# Editing a nanobody against a bacterial gamma-glutamylcyclotransferase family protein

A tryptophan sits on a helix of this target, a bacterial protein of the gamma-glutamylcyclotransferase family. Just beyond its broad ring, the helix gives way to a loop carrying a glutamate and a pair of tyrosines. This is the site our nanobody is modelled against.

Target sequence: MFVYGTLRAGGANHYLLAGQTLVGSARTEPAFEFASLGAYPAMALGGRTSVIGEVYAVDAAGLAKLDWLEGHPEYYRRTPIRLDSGDDVLAYLLSPELIEGHSRIPNGDWMDVQQCEEE

Starting nanobody: EVQLVESGGGLVRAGGSLRLSCAASLRSLFGGYSTVGWFRQDPGKEREFVAAIRILDGSTSYPDSVKGRFTISKDNARNAVYLQMNNLKPEDTAVYYCAVSYTYYYSASSFRYWGQGTQVTVSS

Predicted complex (target, then binder):
Amino acid sequence: MFVYGTLRAGGANHYLLAGQTLVGSARTEPAFEFASLGAYPAMALGGRTSVIGEVYAVDAAGLAKLDWLEGHPEYYRRTPIRLDSGDDVLAYLLSPELIEGHSRIPNGDWMDVQQCEEE
Amino acid sequence: EVQLVESGGGLVRAGGSLRLSCAASLRSLFGGYSTVGWFRQDPGKEREFVAAIRILDGSTSYPDSVKGRFTISKDNARNAVYLQMNNLKPEDTAVYYCAVSYTYYYSASSFRYWGQGTQVTVSS
């Protein structure tokens, strides 16, 4: 599972990954829209942003917790995506219509948005 | 296949109490980013916001017309949301709807999923 927002290390919902195995840091191919919804970000198909995140190996119990947080499939959808390494992973994507009018994060890093606000 | 089902409506005398329930067909409908709300509607009028709860932190909101009389709550184990309505008045007579949103706004247009409604009638 590729996570790019509040589930990342230091994020407000990272505790939901407790007991899951960190595989490593990663970046997607430059094929996405990436936007802030205020308290959390959204990744969507159809842009040129390369999104920064972390990959976790998640078991069935962990997946159920993430699906609950993300409202899968009614809100976010677990979607196969390609990393810049060429590896395929799952990520939670929002439909492009739901990010219309929201501020874009063109450097692909949600933590830079959070870090700037703290200073 | 997304379903919200309201129950607990009925006829009650003024000053009485009712507890409405909203059950979701999918656990993820009451997921972490969800806001669950209650609305009510008289025939020929727009839906009026009555109560909301944010699932993740449990924070609640009410308009002045019901504040202090109505209480929204959640039960994560039963995947249900409740509206406790106390000191009911004839003007509370309406069809009550449960709804789900993922936004910070409490307008009816911001809610994405809706139940079929349950009738509440308060007699004088």

Every structure here is computed, and every outcome is a prediction model's rating of the interface, with nothing measured. Residues are numbered sequentially along each chain, without an antibody numbering scheme.

At the start, the binder's CDR1 loop makes most of the contacts. R27 lies against the target's tryptophan, W68, while F30 and G32 hydrogen-bond to it through their backbones. L26, S28 and L29 gather around the target's E74, and Y33 sits among its Y40, L69, E70 and Y75. From CDR2, L56 touches W68. From CDR3, Y102 meets the target's Y75 and Y113 meets its E74.

Each step edits the reference, meaning the best design so far, and is compared with it.

## Step 1: G31W and Y33S

With G31W and Y33S together in CDR1, the design scores far below the reference. G31 only grazes the target's W68, but Y33 hydrogen-bonds to the target's T6 and N13 and packs extensively. The variant cannot be placed with confidence. Tryptophan may crowd the loop, and serine is probably too short to replace the tyrosine, but the effects cannot be separated. Both edits are dropped.

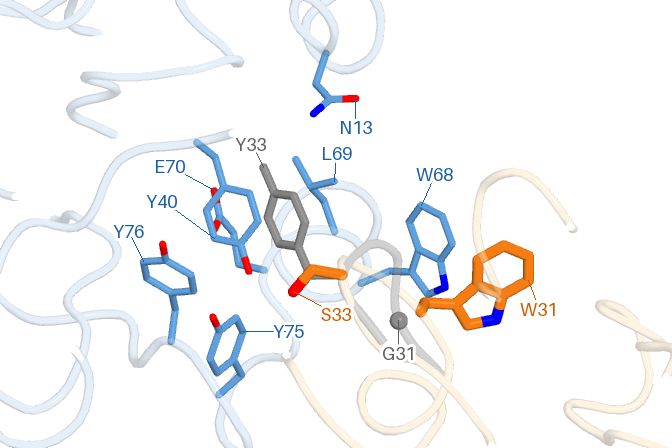
G31W and Y33S laid onto the earlier pose, with old side chains gray, new ones orange, and target residues including Y40, W68 and Y75 blue. Here and below, any dashes link polar atoms that lie close in one sampled model; a bond that most other predictions lack is treated as absent in the text.

## Step 2: Y33R

Y33R on its own lowers predicted affinity. Arginine is long and can donate hydrogen bonds, but it lacks the aromatic ring that lies against the target's Y40 and Y75. The model gives no dependable pose to show what it does instead, and Y33 stays.

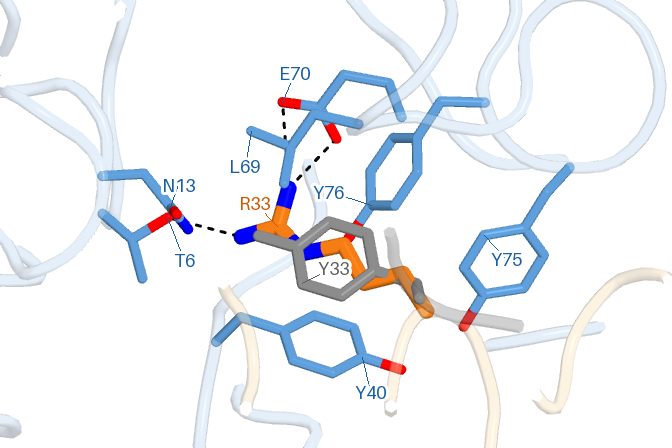
Y33R with the target's T6, N13, Y40, E70 and Y75.

## Step 3: R54K

R54K, in CDR2, leaves the modelled interface essentially unchanged. The positive charge is preserved, and neither side chain makes lasting contact with the target. The reference keeps R54.

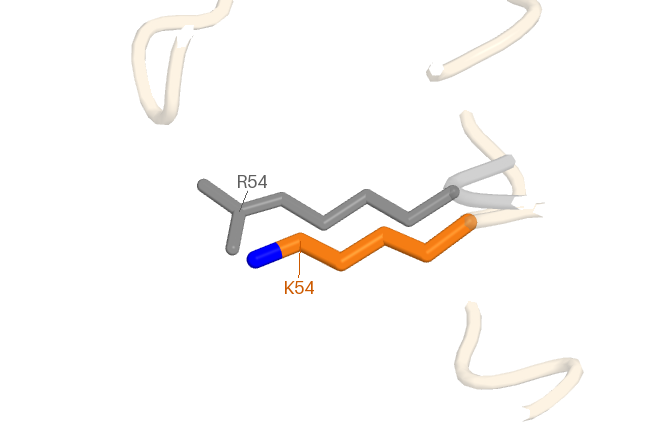
R54K, with no target residue near enough to draw.

## Step 4: S28R

Predicted affinity falls sharply with S28R. This CDR1 serine rests against the target's G71 and hydrogen-bonds to its E74 and the backbone of its H72. Arginine might seem a natural partner for E74, yet the binder's placement becomes uncertain. A long side chain probably cannot reproduce bonds made so close to the backbone. The edit is discarded.

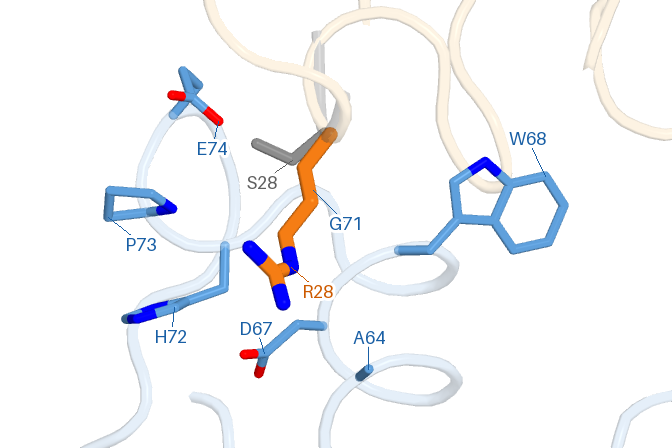
S28R laid onto the earlier pose, beside the target's D67, G71, H72 and E74.

## Step 5: S28T

S28T scores far above the reference. Threonine keeps the serine's hydrogen bonds and its contact with G71, and adds packing against the target's D67 and H72. Elsewhere, the binder's I55 comes to rest on W68. The likely explanation is that threonine preserves the hydroxyl while its extra methyl group fills a little spare room. T28 is carried forward.

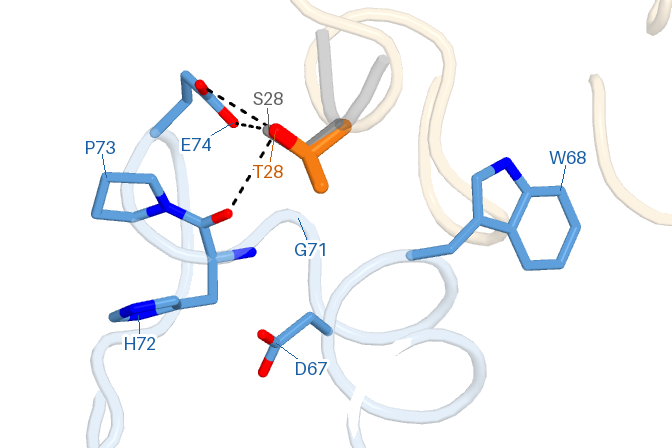
S28T with the target's D67, G71, H72 and E74.

## Step 6: Y102S

The modelled interface deteriorates badly with Y102S, in CDR3. In the reference, Y102 packs against the target's Y75, and its backbone hydrogen-bonds to the target's Y40. Serine could in principle keep that bond, so the missing ring is the likelier cause, though no reliable pose emerges to check. Y102 is retained.

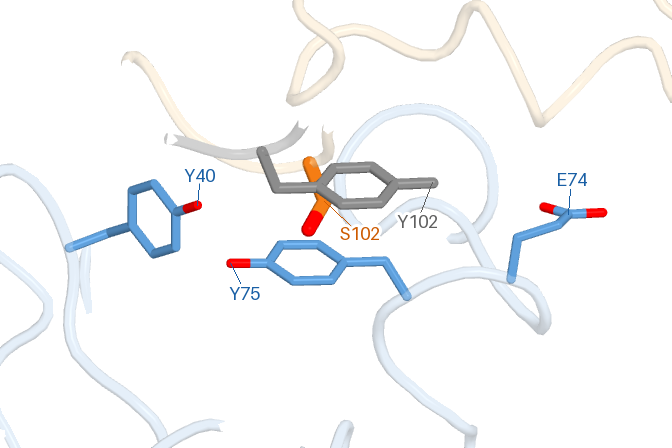
Y102S laid onto the earlier pose, near the target's Y40, E74 and Y75.

## Step 7: Y33R

Y33R, now made with T28 in place, scores far below the reference. The tyrosine's packing here extends to the target's Y76, and the arginine variant again has no trustworthy placement. Losing the ring's contacts may be the cost. The reference is unchanged.

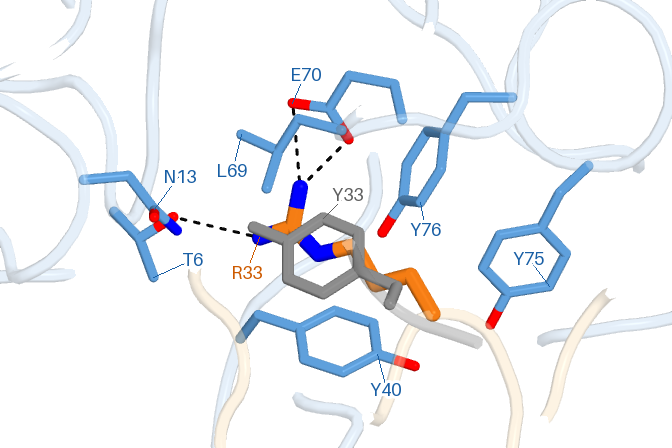
Y33R among the target's Y40, L69, E70, Y75 and Y76.

## Step 8: I55M

With I55M in CDR2, predicted affinity falls. Isoleucine packs against the target's W68, whereas methionine only brushes it. Both are hydrophobic, but the compact, branched side chain seems to meet the ring better than the flexible one. I55 stays.

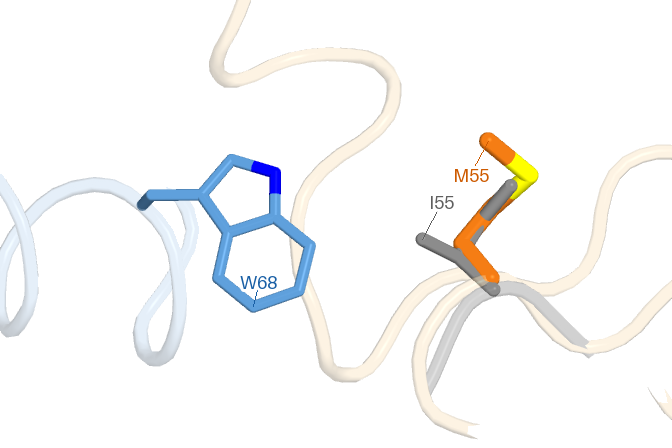
I55M beside the target's W68.

## Step 9: Y33R and Y105S

Pairing Y33R with Y105S, in CDR3, improves the modelled interface. R33 keeps the tyrosine's hydrogen bonds to the target's T6 and L69 backbone, along with its packing on Y40, L69, E70 and Y75. It gives up N13 and Y76 but forms a salt bridge with E70, pairing opposite charges.

Position 105 has no stable target contact as either tyrosine or serine. Yet Y105S is all that separates this variant from step 7, so it matters when arginine is present, for reasons the contacts do not reveal. It is not tested alone, so the gain belongs to the pair. Both edits join the reference.

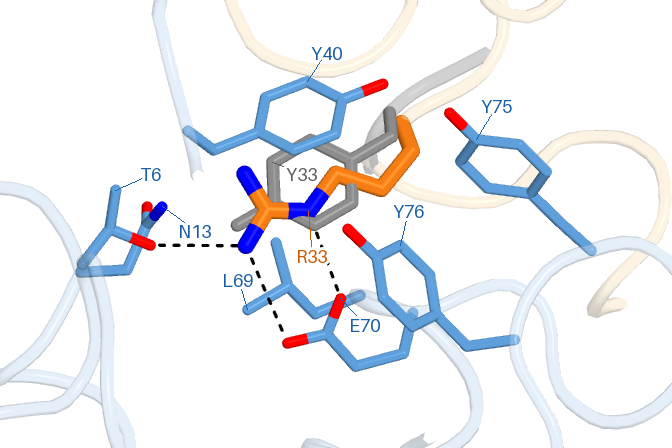
Y33R with the target's T6, Y40, L69, E70 and Y75.

## Step 10: R54K

On the updated reference, R54K scores about level. Once more, neither residue holds a contact with the target, which fits the lack of effect. R54 remains.

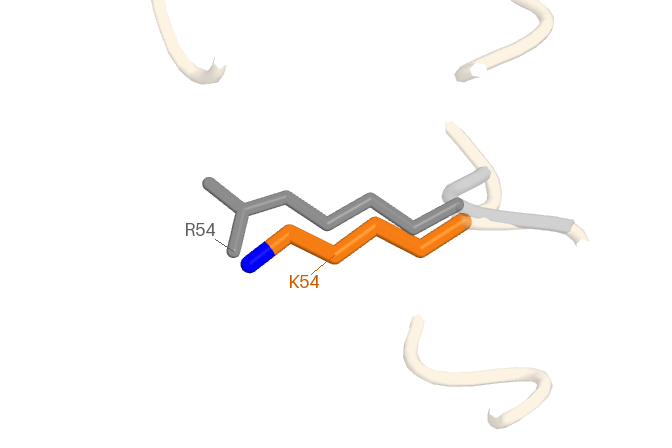
R54K, with no target residue within drawing range.

## Step 11: G32S

G32S brings a steep fall in predicted affinity. The glycine's backbone hydrogen-bonds to that of the target's W68, and with serine the model cannot settle on a placement. Glycine allows close approaches and backbone angles that other residues resist, so even a small side chain may disturb this pairing. G32 is kept.

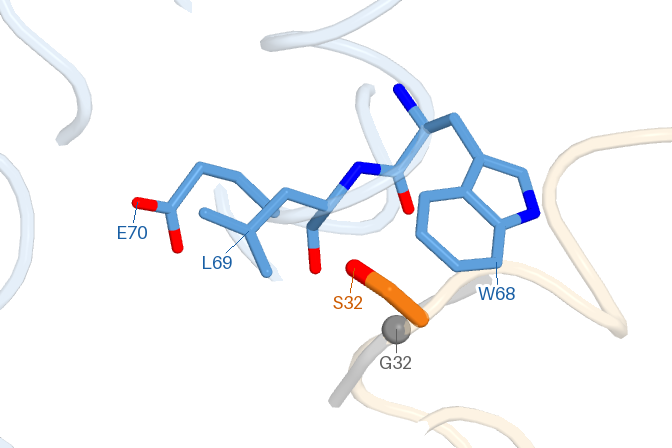
G32S laid onto the earlier pose, next to the target's W68, L69 and E70.

## Step 12: S101G

Predicted affinity rises with S101G, in CDR3. Neither residue touches the target consistently, so the contacts do not explain the gain. Added flexibility might help the neighbouring Y102 settle, but that is conjecture. G101 is carried forward.

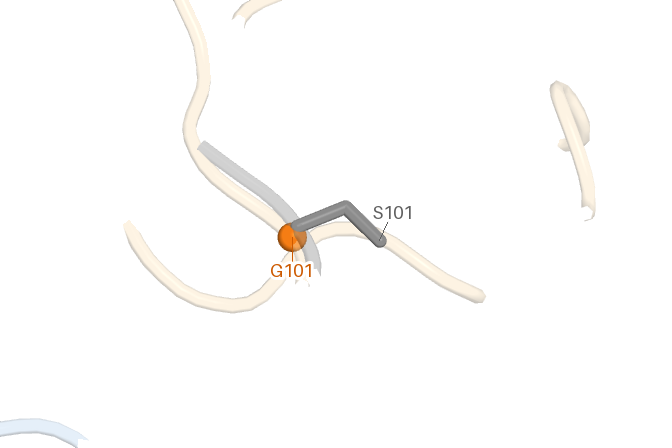
S101G, with no target residue close enough to show.

## Step 13: G31L

G31L scores far below the reference. G31 lightly touches the target's W68 and L69, which might suggest room for a hydrophobic side chain. Instead, the leucine variant has no convincing pose. The loop may need glycine's small size or its freedom to bend, and it keeps G31.

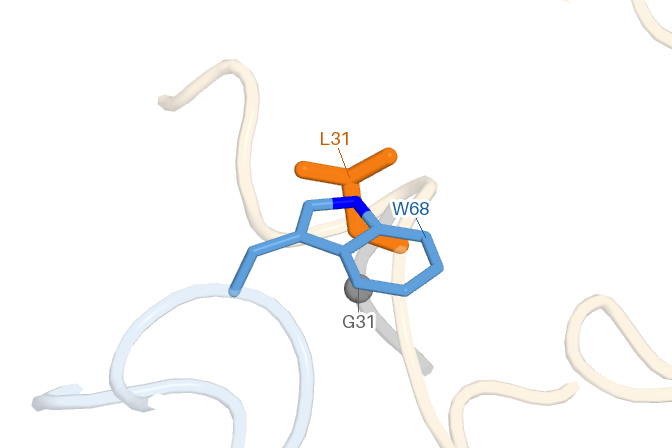
G31L laid onto the earlier pose, beside the target's W68.

## Step 14: G31F

Under G31F, the modelled interface deteriorates sharply. Where glycine barely reaches the target, phenylalanine packs against its W68, E70, G71 and Y75. However, the binder's T28 loses its packing on D67 and G71 and its hydrogen bond to the H72 backbone. The ring appears to win its contacts by displacing a more valuable part of the loop. The edit is dropped.

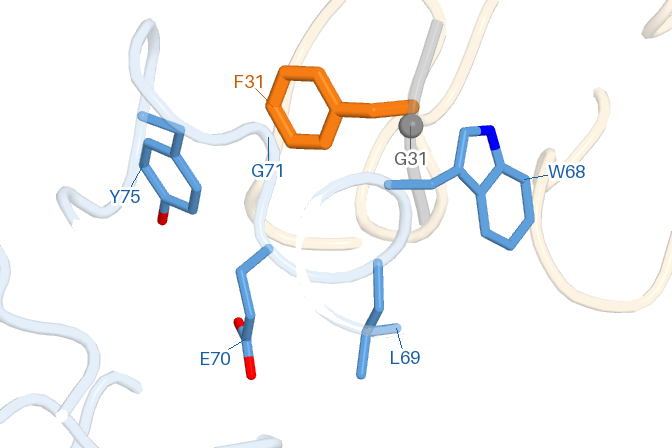
G31F among the target's W68, L69, E70, G71 and Y75.

## Step 15: G31P and Y102R

Combining G31P and Y102R sends predicted affinity far down. Proline restricts the CDR1 backbone near the target's W68, and arginine replaces the CDR3 ring that meets its Y75. The pose is too uncertain to read, and either edit could be responsible. Neither is kept.

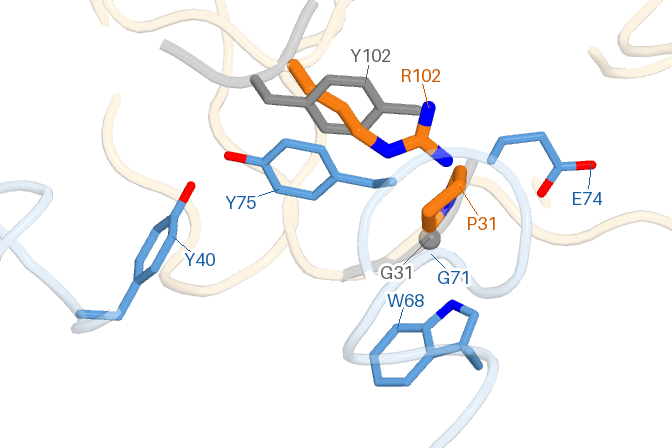
G31P and Y102R with the target's Y40, W68, E74 and Y75.

## Step 16: G31D and G32E

The double edit G31D and G32E lands far below the reference. These glycines lie along the target's W68 and L69, with G32 bonding to the backbone of both, and the variant cannot be positioned reliably. Added bulk could explain this, as could repulsion from the target's acidic D67 and E70. Both glycines stay.

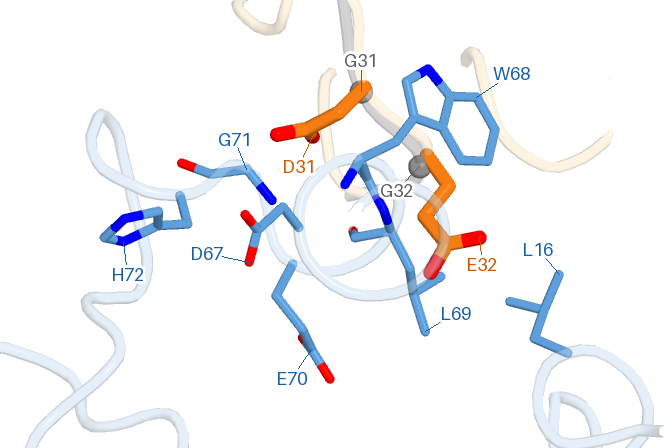
G31D and G32E laid onto the earlier pose, near the target's D67, W68, L69 and E70.

## Step 17: L56F

L56F, in CDR2, makes predicted affinity fall steeply. Leucine packs against the target's W68 and L69, while phenylalanine lies against its N13 instead. The binder's G32 also loses its backbone bond to L69. The larger ring seems not to fit the leucine's place, and L56 is retained.

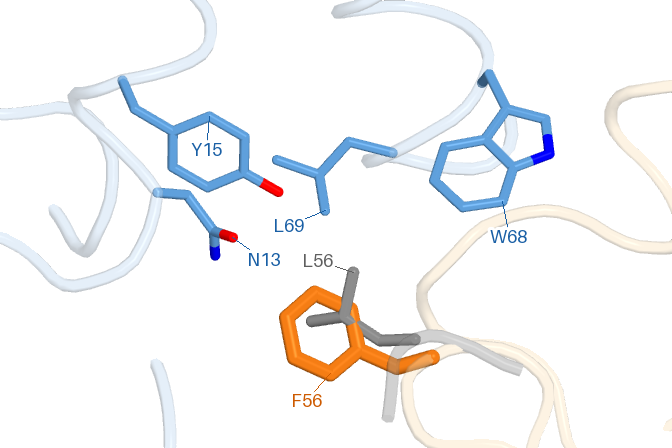
L56F with the target's N13, Y15, W68 and L69.

## What this target wants

The best design is the one from step 12, carrying S28T, Y33R, S101G and Y105S. It scores far above the start, and its interface is predicted with confidence.

Final nanobody: EVQLVESGGGLVRAGGSLRLSCAASLRTLFGGRSTVGWFRQDPGKEREFVAAIRILDGSTSYPDSVKGRFTISKDNARNAVYLQMNNLKPEDTAVYYCAVGYTYSYSASSFRYWGQGTQVTVSS

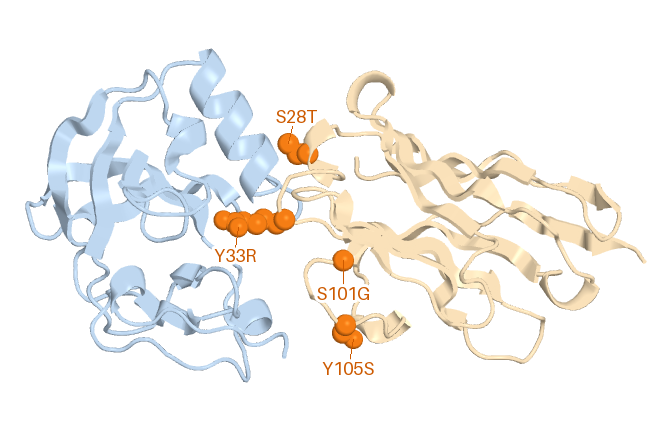
The final complex, with the target pale blue, the binder pale orange, and side chains that differ from the start as orange spheres.

The predictions favor a CDR1 that lies close along the target from D67 to Y75. At binder position 28 they favor a small hydroxyl side chain, threonine above serine, bonding to the target's H72 and E74. Positions 31 and 32 do best as glycine, with the backbone of 32 pairing with the target's W68 and L69. Position 33 suits a long side chain that can both pack and hydrogen-bond: tyrosine, or arginine facing E70 when S105 accompanies it.

Around that loop, the model prefers branched aliphatic residues at 55 and 56 against the target's W68, and tyrosine at 102 against its Y75. Glycine at 101 helps without a steady contact, while arginine and lysine are interchangeable at 54. The binder's L26, R27, L29, F30 and Y113 also contact the target, but their preferences are untested.

The predictions argue against arginine at 28, side chains at 31 or 32, methionine at 55, phenylalanine at 56 and loss of the ring at 102. Above all, they discourage adding bulk that gains new contacts at the expense of CDR1's existing hydrogen bonds.